# Fitting a nanobody to a Helicobacter HP0268 domain

A phenylalanine on a target loop, closely followed by a glycine and a leucine, is the landmark of this site. The target is an HP0268 domain-containing protein from Helicobacter, possibly just one domain of it, and the binder is a 118-residue nanobody. All structures and binding effects here came from calculation, not experiment.

Target: MDFKLAKSTSQSAETTITLKEIQESVKDQEKFFYFSNENNHKDLLKIVEQFNKSGRSAYLREAKFGLDEKEYIYELHII

Starting nanobody: QVKLEESGGGLVQAGGSLRLSCAASGRSIITFNFGWFRQTPGKERELVAAILARGGFTHYADSVKGRFTISRDNAKSTVYLQMNSLKPEDTAVYYCAAEDTYTDEGYWGPGTQVTVSS

This is the structural model for those sequences.
Amino acid sequence: MDFKLAKSTSQSAETTITLKEIQESVKDQEKFFYFSNENNHKDLLKIVEQFNKSGRSAYLREAKFGLDEKEYIYELHII
Amino acid sequence: QVKLEESGGGLVQAGGSLRLSCAASGRSIITFNFGWFRQTPGKERELVAAILARGGFTHYADSVKGRFTISRDNAKSTVYLQMNSLKPEDTAVYYCAAEDTYTDEGYWGPGTQVTVSS
């Protein structure tokens, strides 16, 4: 399953990451990932569940661009 | 209570550069997401650039990509917008905005005028 990363601009190329790539990137460090709002929320929650099962804390929340009411992205914080 | 104040605006020729600063006072800004917005008369305010709190994710409007850079210095409670290769179309009032990710409280600065002459 590929997750869409948040874009730095609307016209940026779509970039994806897999759960395995997330796990390899995190290792034993605190890390943040930012996902497009085009992802299914329930699918992103599965990432949280996998880290929780491995004994790590992970939190998923919506992040806005300052006070922009029109767009948001998902912030995944793994501790 | 957080107060935001922009500075660094002014008149500049096309192709020039300006650096805007947004100074925050009142509380630590470490938990704040910031955005720079701009508005011309008769138009809606538009997002120009954003920088998120702890992870440092940045986002830019397509019209400024590669020309503008947002950054933050939490120790100085300041957010910057470096504007290079300015175009007359960049003429606007630029606003700094912040949202505290803890409380969802939002704050706007009073704005600074940027005028780019051809």
């Amino acid at each position: 399953m590929d997750f869409k990363l948040a874009k730095s601009t609307s016209q940026s190329a779509e970039t994806t990451i897999t759960l395995k790539e997330i796990q390899e990137s995190v290792k034993d460090q605190e890390k943040f990932f930012y996902f497009s709002n085009e992802n299914n929320h329930k699918d992103l929650l599965k990432i949280v569940e996998q880290f929780n099962k491995s004994g790590r804390s992970a939190y998923l929340r919506e992040a806005k661009f300052g006070l922009d009411e029109k767009e948001y992205i998902y912030e995944l914080h793994i501790i | 209570q957080v107060k935001l104040e922009e500075s660094g605006g002014g008149l500049v020729q096309a192709g020039g550069s300006l650096r805007l600063s947004c100074a925050a006072s009142g509380r630590s800004i470490i938990t704040f997401n910031f955005g720079w917005f701009r508005q011309t008369p008769g138009k809606e305010r538009e997002l120009v650039a954003a920088i998120l709190a702890r992870g440092g994710f940045t986002h830019y409007a397509d019209s400024v990509k590669g020309r503008f850079t947002i950054s933050r210095d939490n120790a100085k409670s300041t957010v910057y917008l470096q504007m290079n290769s300015l175009k007359p179309e960049d003429t606007a009032v630029y606003y700094c905005a912040a949202e505290d990710t803890y409380t969802d409280e939002g704050y706007w600065g009073p704005g600074t005028q940027v005028t780019v002459s051809s």

Numbering runs sequentially along each chain rather than following an antibody scheme. A script chose the mutations, all in the binder, and applied each set to the best design so far.

## 1. F34L, F57L, H59Q

The binder's Phe34 grazed target Gly66, while Phe57 lay against target Ala6, Tyr34, Phe65 and Ile73. His59 hydrogen-bonded to the target backbone at Lys7 and Ser8 and touched Ser8, Thr9 and Phe65.

Predicted affinity fell far below that of the starting design, which was kept. No reliable binding arrangement emerged. Removing two rings from around target Phe65 may have cost too much packing.

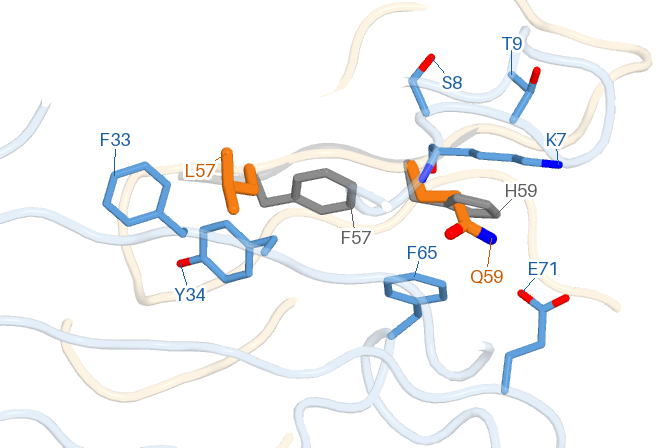
H59Q and F57L overlaid on the earlier pose near target Lys7, Ser8, Tyr34 and Phe65, with old side chains gray, new ones orange and target residues blue. Each close-up shows one of several predicted models, with close polar atoms joined by dashes; a bond that most other predictions lack is treated as absent in the text.

## 2. F57E, A98G

Phe57 occupied that largely hydrophobic target patch, and Ala98, in CDR3, brushed target Leu67.

In this variant, modelled recognition was much poorer, with no dependable placement. Burying glutamate's charge among nonpolar groups would be costly, a plausible explanation.

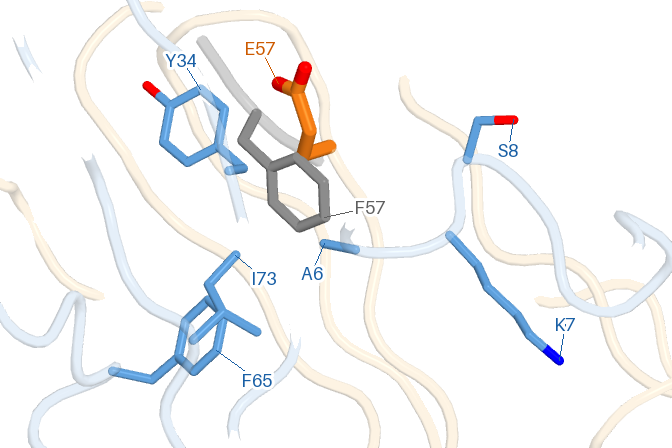
F57E beside target Ala6, Tyr34, Phe65 and Ile73.

## 3. A50K, F57L, T58Q

Ala50 and Phe57 both rested on target Phe65, whereas Thr58 only skimmed target Ser8.

The variant was expected to bind far worse, and its position was uncertain. Lysine may have crowded a space suited to alanine, while leucine lacked phenylalanine's flat face.

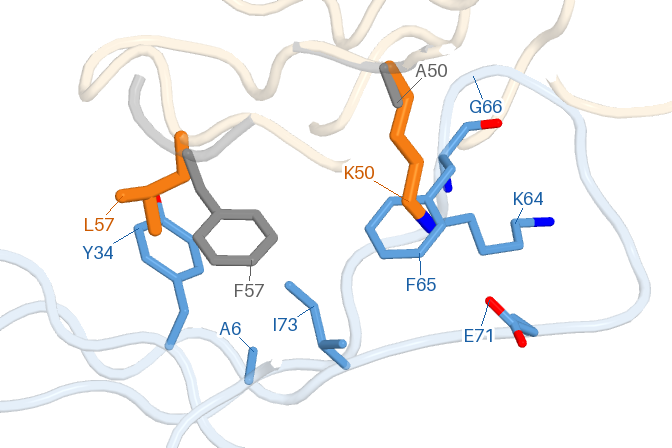
F57L and A50K overlaid on the earlier pose near target Tyr34, Phe65 and Ile73.

## 4. F34S, E99T, G106S

Glu99 formed a salt bridge with target Lys64 and leaned on Leu67. Phe34 and Gly106 lightly touched target Gly66 and Leu67, respectively.

Computed affinity diminished, and no trustworthy complex was found. Position 34 usually points into a nanobody's core, so serine there may have loosened CDR1, though any of the three could be responsible.

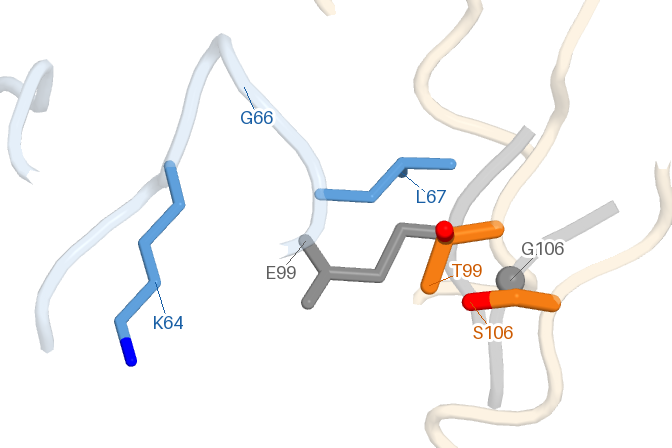
E99T and G106S near target Lys64, Gly66 and Leu67.

## 5. F34M, G35E, Y107H

Phe34 and Gly35 sat at the fringe of target Gly66, and Tyr107 at the fringe of target Leu67.

Predicted recognition was essentially intact, and the starting design stayed. Glu35 hydrogen-bonded to the backbone of target Gly66, while Met34 and His107 made no lasting contact. The binder's His59 lost its bond to target Lys7, perhaps offsetting the gain.

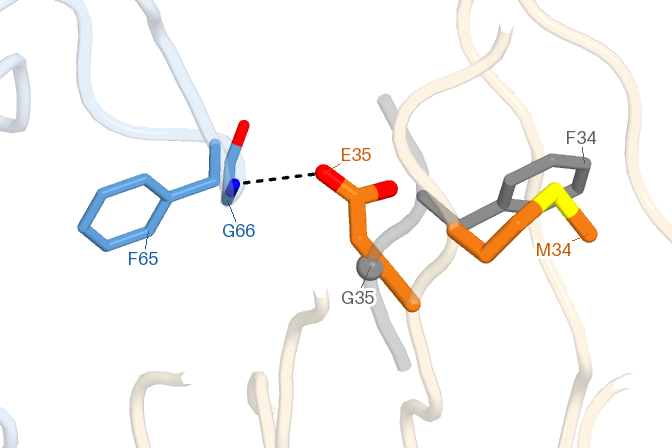
G35E and F34M beside target Phe65 and Gly66.

## 6. F34N, F57V, Y107V

Phe34 and Tyr107 had marginal contact with the target's Gly66–Leu67 stretch, while Phe57 covered the patch around target Tyr34.

This variant was predicted to bind much worse and could not be placed reliably. Valine is hydrophobic but probably too short to span that patch.

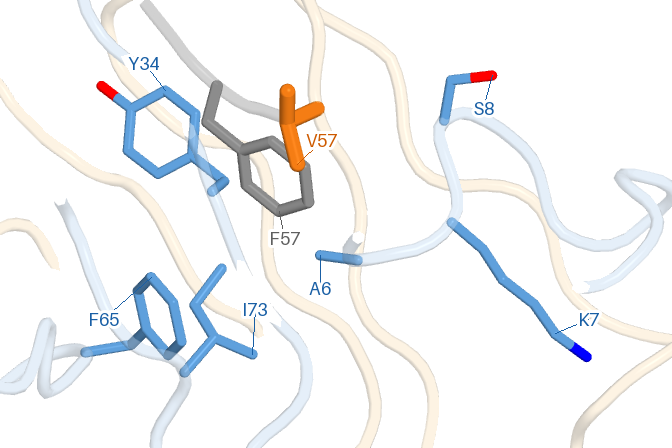
F57V facing target Ala6, Tyr34, Phe65 and Ile73.

## 7. G35Y, T58Q, G106Y

Gly35, Thr58 and Gly106 just reached target Gly66, Ser8 and Leu67, respectively.

Modelled affinity declined, leaving the binding geometry unresolved. Position 35 had accommodated glutamate, but two tyrosines replacing glycines may have added too much bulk beside the target loop.

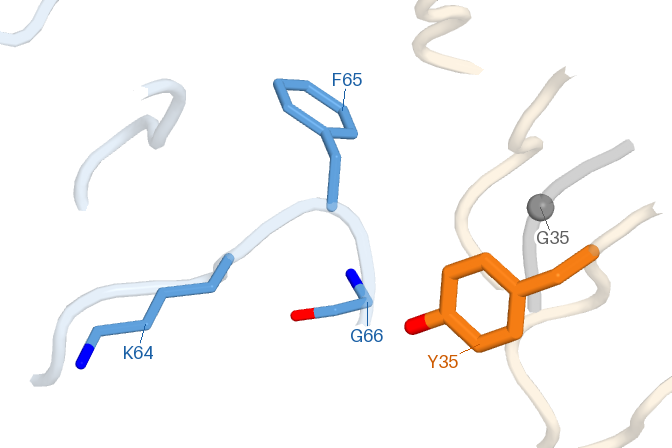
G35Y next to target Lys64, Phe65 and Gly66.

## 8. N33S, F57T

Asn33 hydrogen-bonded to the backbone of target Lys64, and Phe57 sat on the nonpolar patch.

Computed recognition was far poorer, without a convincing arrangement. Serine can still form hydrogen bonds, so the likelier cause was small, polar threonine replacing the ring.

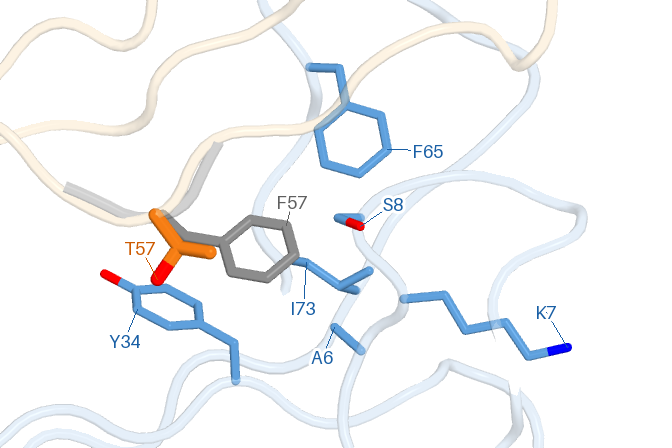
F57T overlaid on the earlier pose near target Tyr34, Phe65 and Ile73.

## 9. R54F, G56V, H59N

In CDR2, Arg54 lay on target Phe32, Gly56 grazed target Tyr34, and His59 linked the target's Lys7–Thr9 segment with Phe65.

The variant was expected to bind far worse, and its placement was doubtful. As in step 1, an amide had replaced histidine, suggesting that the ring mattered, although neither step isolated it.

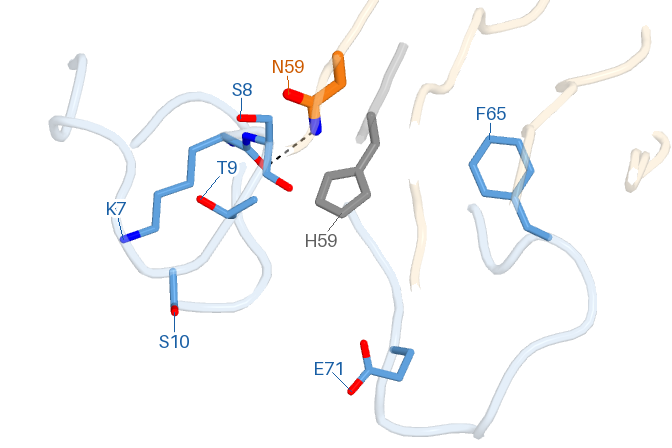
H59N near target Lys7, Ser8, Thr9 and Phe65.

## 10. F34Y, G35T, L52F

Phe34 and Gly35 bordered target Gly66, while Leu52 nestled against target Tyr34, Phe65 and Ile73.

Predicted affinity was roughly retained, so the starting design remained. Phe52 additionally reached target Ala63, Thr35 bonded to the backbone of target Phe65, and Tyr34 of the binder made no stable contact. However, Asn33 lost target Lys64 and Ala50 lost target Phe65, so gains and losses apparently balanced.

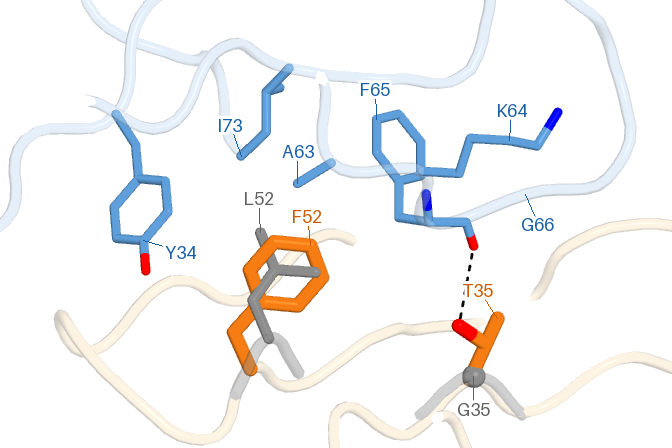
L52F and G35T near target Tyr34, Ala63, Phe65 and Ile73.

## 11. L52V, F57P, T58N

Leu52 and Phe57 shared target Tyr34, Phe65 and Ile73, and Thr58 brushed target Ser8.

Modelled recognition was poorer, with no credible fit. Shrinking both hydrophobic residues probably left the patch underfilled, and proline may have distorted CDR2.

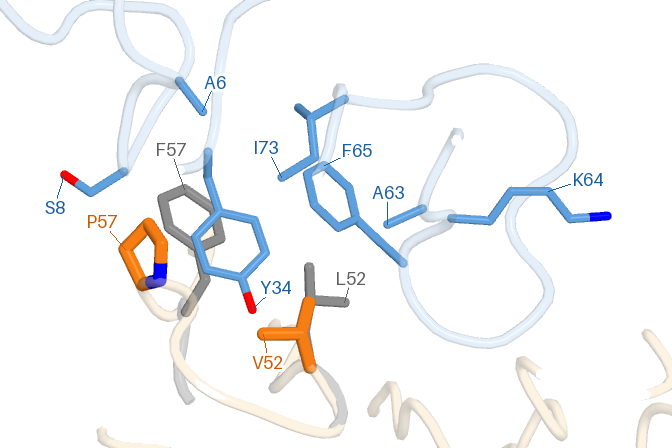
F57P and L52V overlaid on the earlier pose near target Tyr34, Phe65 and Ile73.

## 12. N33S, T58R, E99A

Asn33 bonded to the backbone of target Lys64, Glu99 paired with that lysine's charge and touched target Leu67, and Thr58 skimmed target Ser8.

The variant was predicted to bind better and became the best design so far. Ser33 bonded to the backbone of target Gly66, Ala99 settled against Gly66 and Leu67, and Arg58 remained peripheral. The binder's His59 lost its bond to target Lys7.

The salt bridge was therefore dispensable in this combination. Exposed charge pairs often contribute little, and alanine may have let the target loop sit closer. Tolerance of Ser33 also pointed to F57T as the cause in step 8.

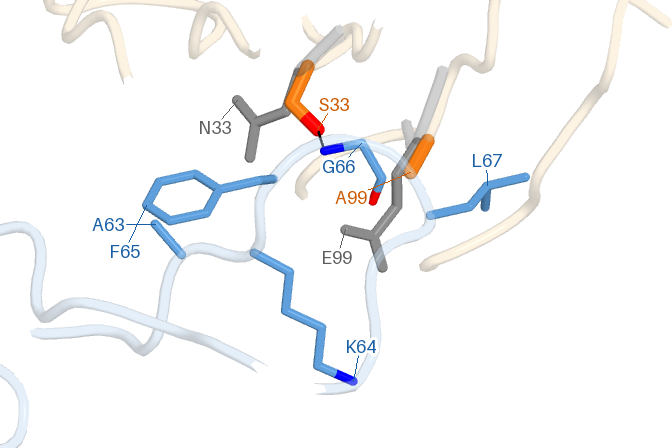
E99A and N33S beside target Lys64, Gly66 and Leu67.

## 13. L52Y, F57V, G106N

Leu52 now touched target Ala63 as well as Tyr34, Phe65 and Ile73, which Phe57 also covered. Gly106 grazed target Leu67.

Computed affinity dropped sharply relative to the step 12 design, and no clear binding mode emerged. A ring added at 52 apparently could not compensate for one removed at 57.

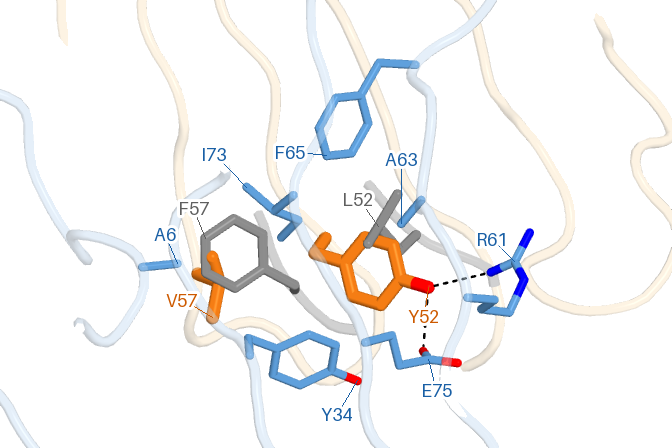
L52Y and F57V near target Tyr34, Ala63, Phe65 and Ile73.

## 14. L52I, Y107R

Leu52 lay among target Tyr34, Ala63, Phe65 and Ile73, and Tyr107 just reached target Leu67.

Predicted recognition was better, and both mutations were carried forward. Ile52 kept those partners except Ile73, while Arg107 stayed marginal. His59 regained its bond to target Lys7, but Ser33 lost its bond to target Gly66. These contacts do not clearly explain the improvement.

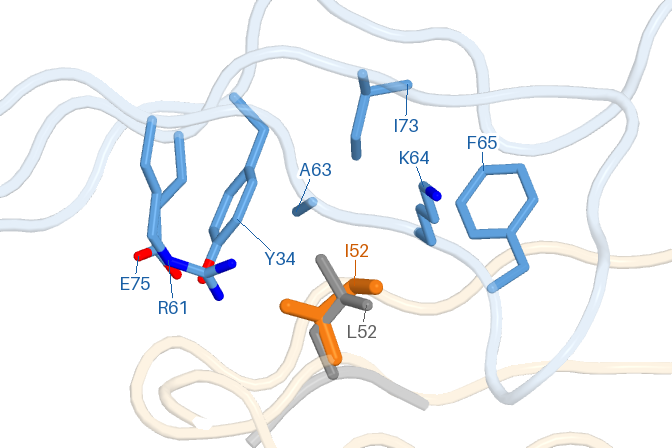
L52I among target Tyr34, Ala63, Phe65 and Ile73.

## 15. F34I, F57I

Phe34 brushed target Gly66, and Phe57 now rested on target Ala6, Lys7, Tyr34 and Ile73.

The variant was expected to bind worse than the step 14 design. Ile34 made no persistent contact, and Ile57 kept those partners except Lys7. The binder shifted, separating Ile52 from target Tyr34 and Glu44 from target Lys70. Isoleucine seemed to supply the hydrophobicity without the ring's shape.

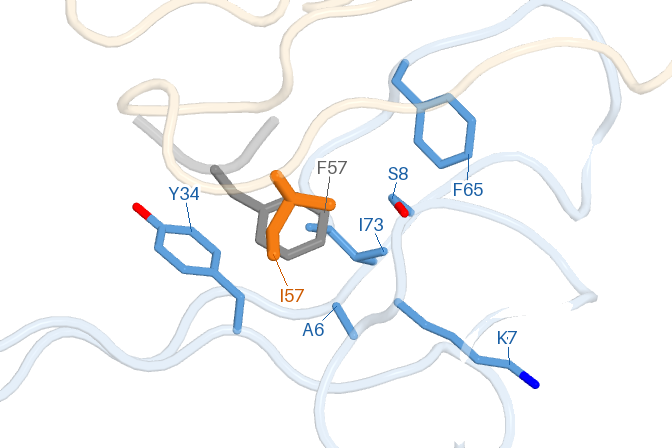
F57I near target Ala6, Lys7, Tyr34 and Ile73.

## 16. F34Y, A53I, F57L

Phe34 bordered target Gly66, Ala53 bordered target Tyr34 and Glu75, and Phe57 occupied its usual patch.

Modelled affinity diminished greatly, and the complex was poorly defined. F34Y had been tolerated in step 10, so suspicion fell on the lost ring, or on bulky isoleucine near a charged target residue.

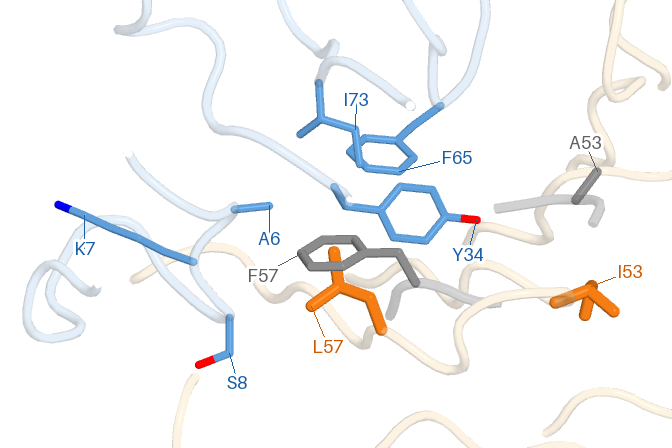
F57L and A53I with target Ala6, Tyr34, Phe65 and Ile73.

## 17. A53N, A97V, T101N

Ala53 lightly touched target Tyr34 and Glu75. In CDR3, Ala97 rested on target Leu67 and Thr101 on target Arg61.

Computed recognition was better, making this the best design so far. Asn53 hydrogen-bonded to target Arg61, whose charged end suits an amide oxygen. Val97 and Asn101 made no consistent contact, but the binder's Tyr102 reached target Lys64 and Gly66. Both gains may have helped, outweighing the loss of Glu44's salt bridge to target Lys70.

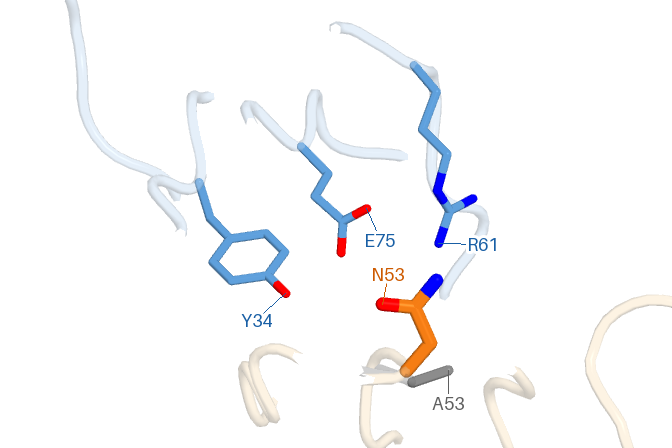
A53N beside target Tyr34, Arg61 and Glu75.

## 18. R54T, G55N, G56Y

Arg54 now formed a salt bridge with target Glu30 and lay on Phe32. Gly55's backbone bonded to target Tyr34, which Gly56 grazed.

The variant was predicted to bind better, and all three mutations were kept. Thr54 hydrogen-bonded to target Arg61 and Glu75, plausibly because a hydroxyl can both accept and donate. Asn55 took over contact with target Phe32, while Tyr56 found no regular partner.

The binder also shifted, letting Ser33 and Gly35 bond to the target backbone at Lys64 and Phe65, respectively, while His59 lost its bond to Ser8. This reseating may have contributed too.

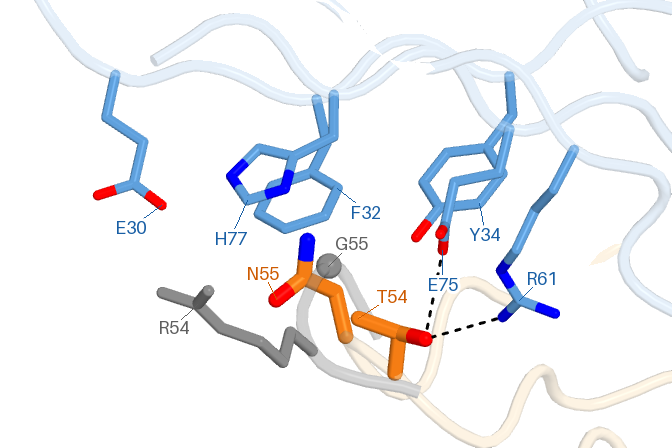
R54T and G55N near target Glu30, Phe32, Arg61 and Glu75.

## What this target wants

The step 18 design was the best overall, with a confidently modelled interface and predicted binding far better than at the start. It carried N33S, L52I, A53N, R54T, G55N, G56Y, T58R, A97V, E99A, T101N and Y107R.

Final nanobody: QVKLEESGGGLVQAGGSLRLSCAASGRSIITFSFGWFRQTPGKERELVAAIINTNYFRHYADSVKGRFTISRDNAKSTVYLQMNSLKPEDTAVYYCVAADNYTDEGRWGPGTQVTVSS

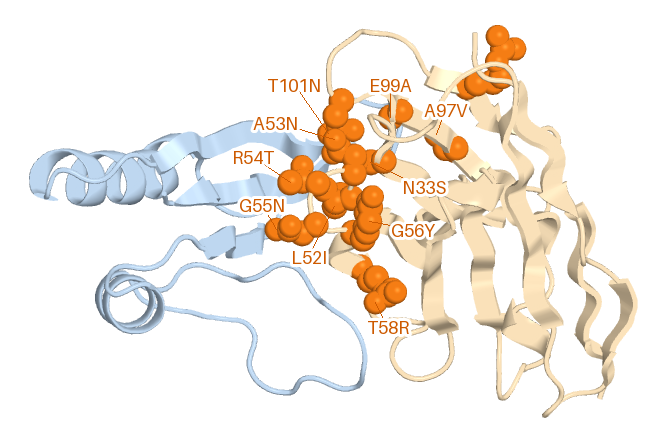
The final complex, with the target pale blue, the binder pale orange and side chains that differ from the start as orange spheres.

The predictions favor a hydrophobic cradle around target Phe65, built from binder Phe37, Leu47, Ala50, Ile52 and His59, with Phe57 covering neighboring target Ala6, Tyr34 and Ile73. They support keeping the rings at 57 and 59, since every replacement fared worse, though always alongside other mutations.

Toward target Arg61 and Glu75, they favor compact, neutral hydrogen-bonders such as binder Asn53, Thr54 and Asn101. Along the target's Lys64–Leu67 stretch, they favor small residues: Ser33 and Gly35 to bond with its backbone, and Val97 and Ala99 to pack against it.

The predictions argue against putting charge in the cradle, shrinking the residues at 52 and 57 together, or replacing glycines beside the target loop with bulky rings. Salt bridges to target Lys64, Lys70 and Glu30 appeared expendable when close packing and hydrogen bonds took their place.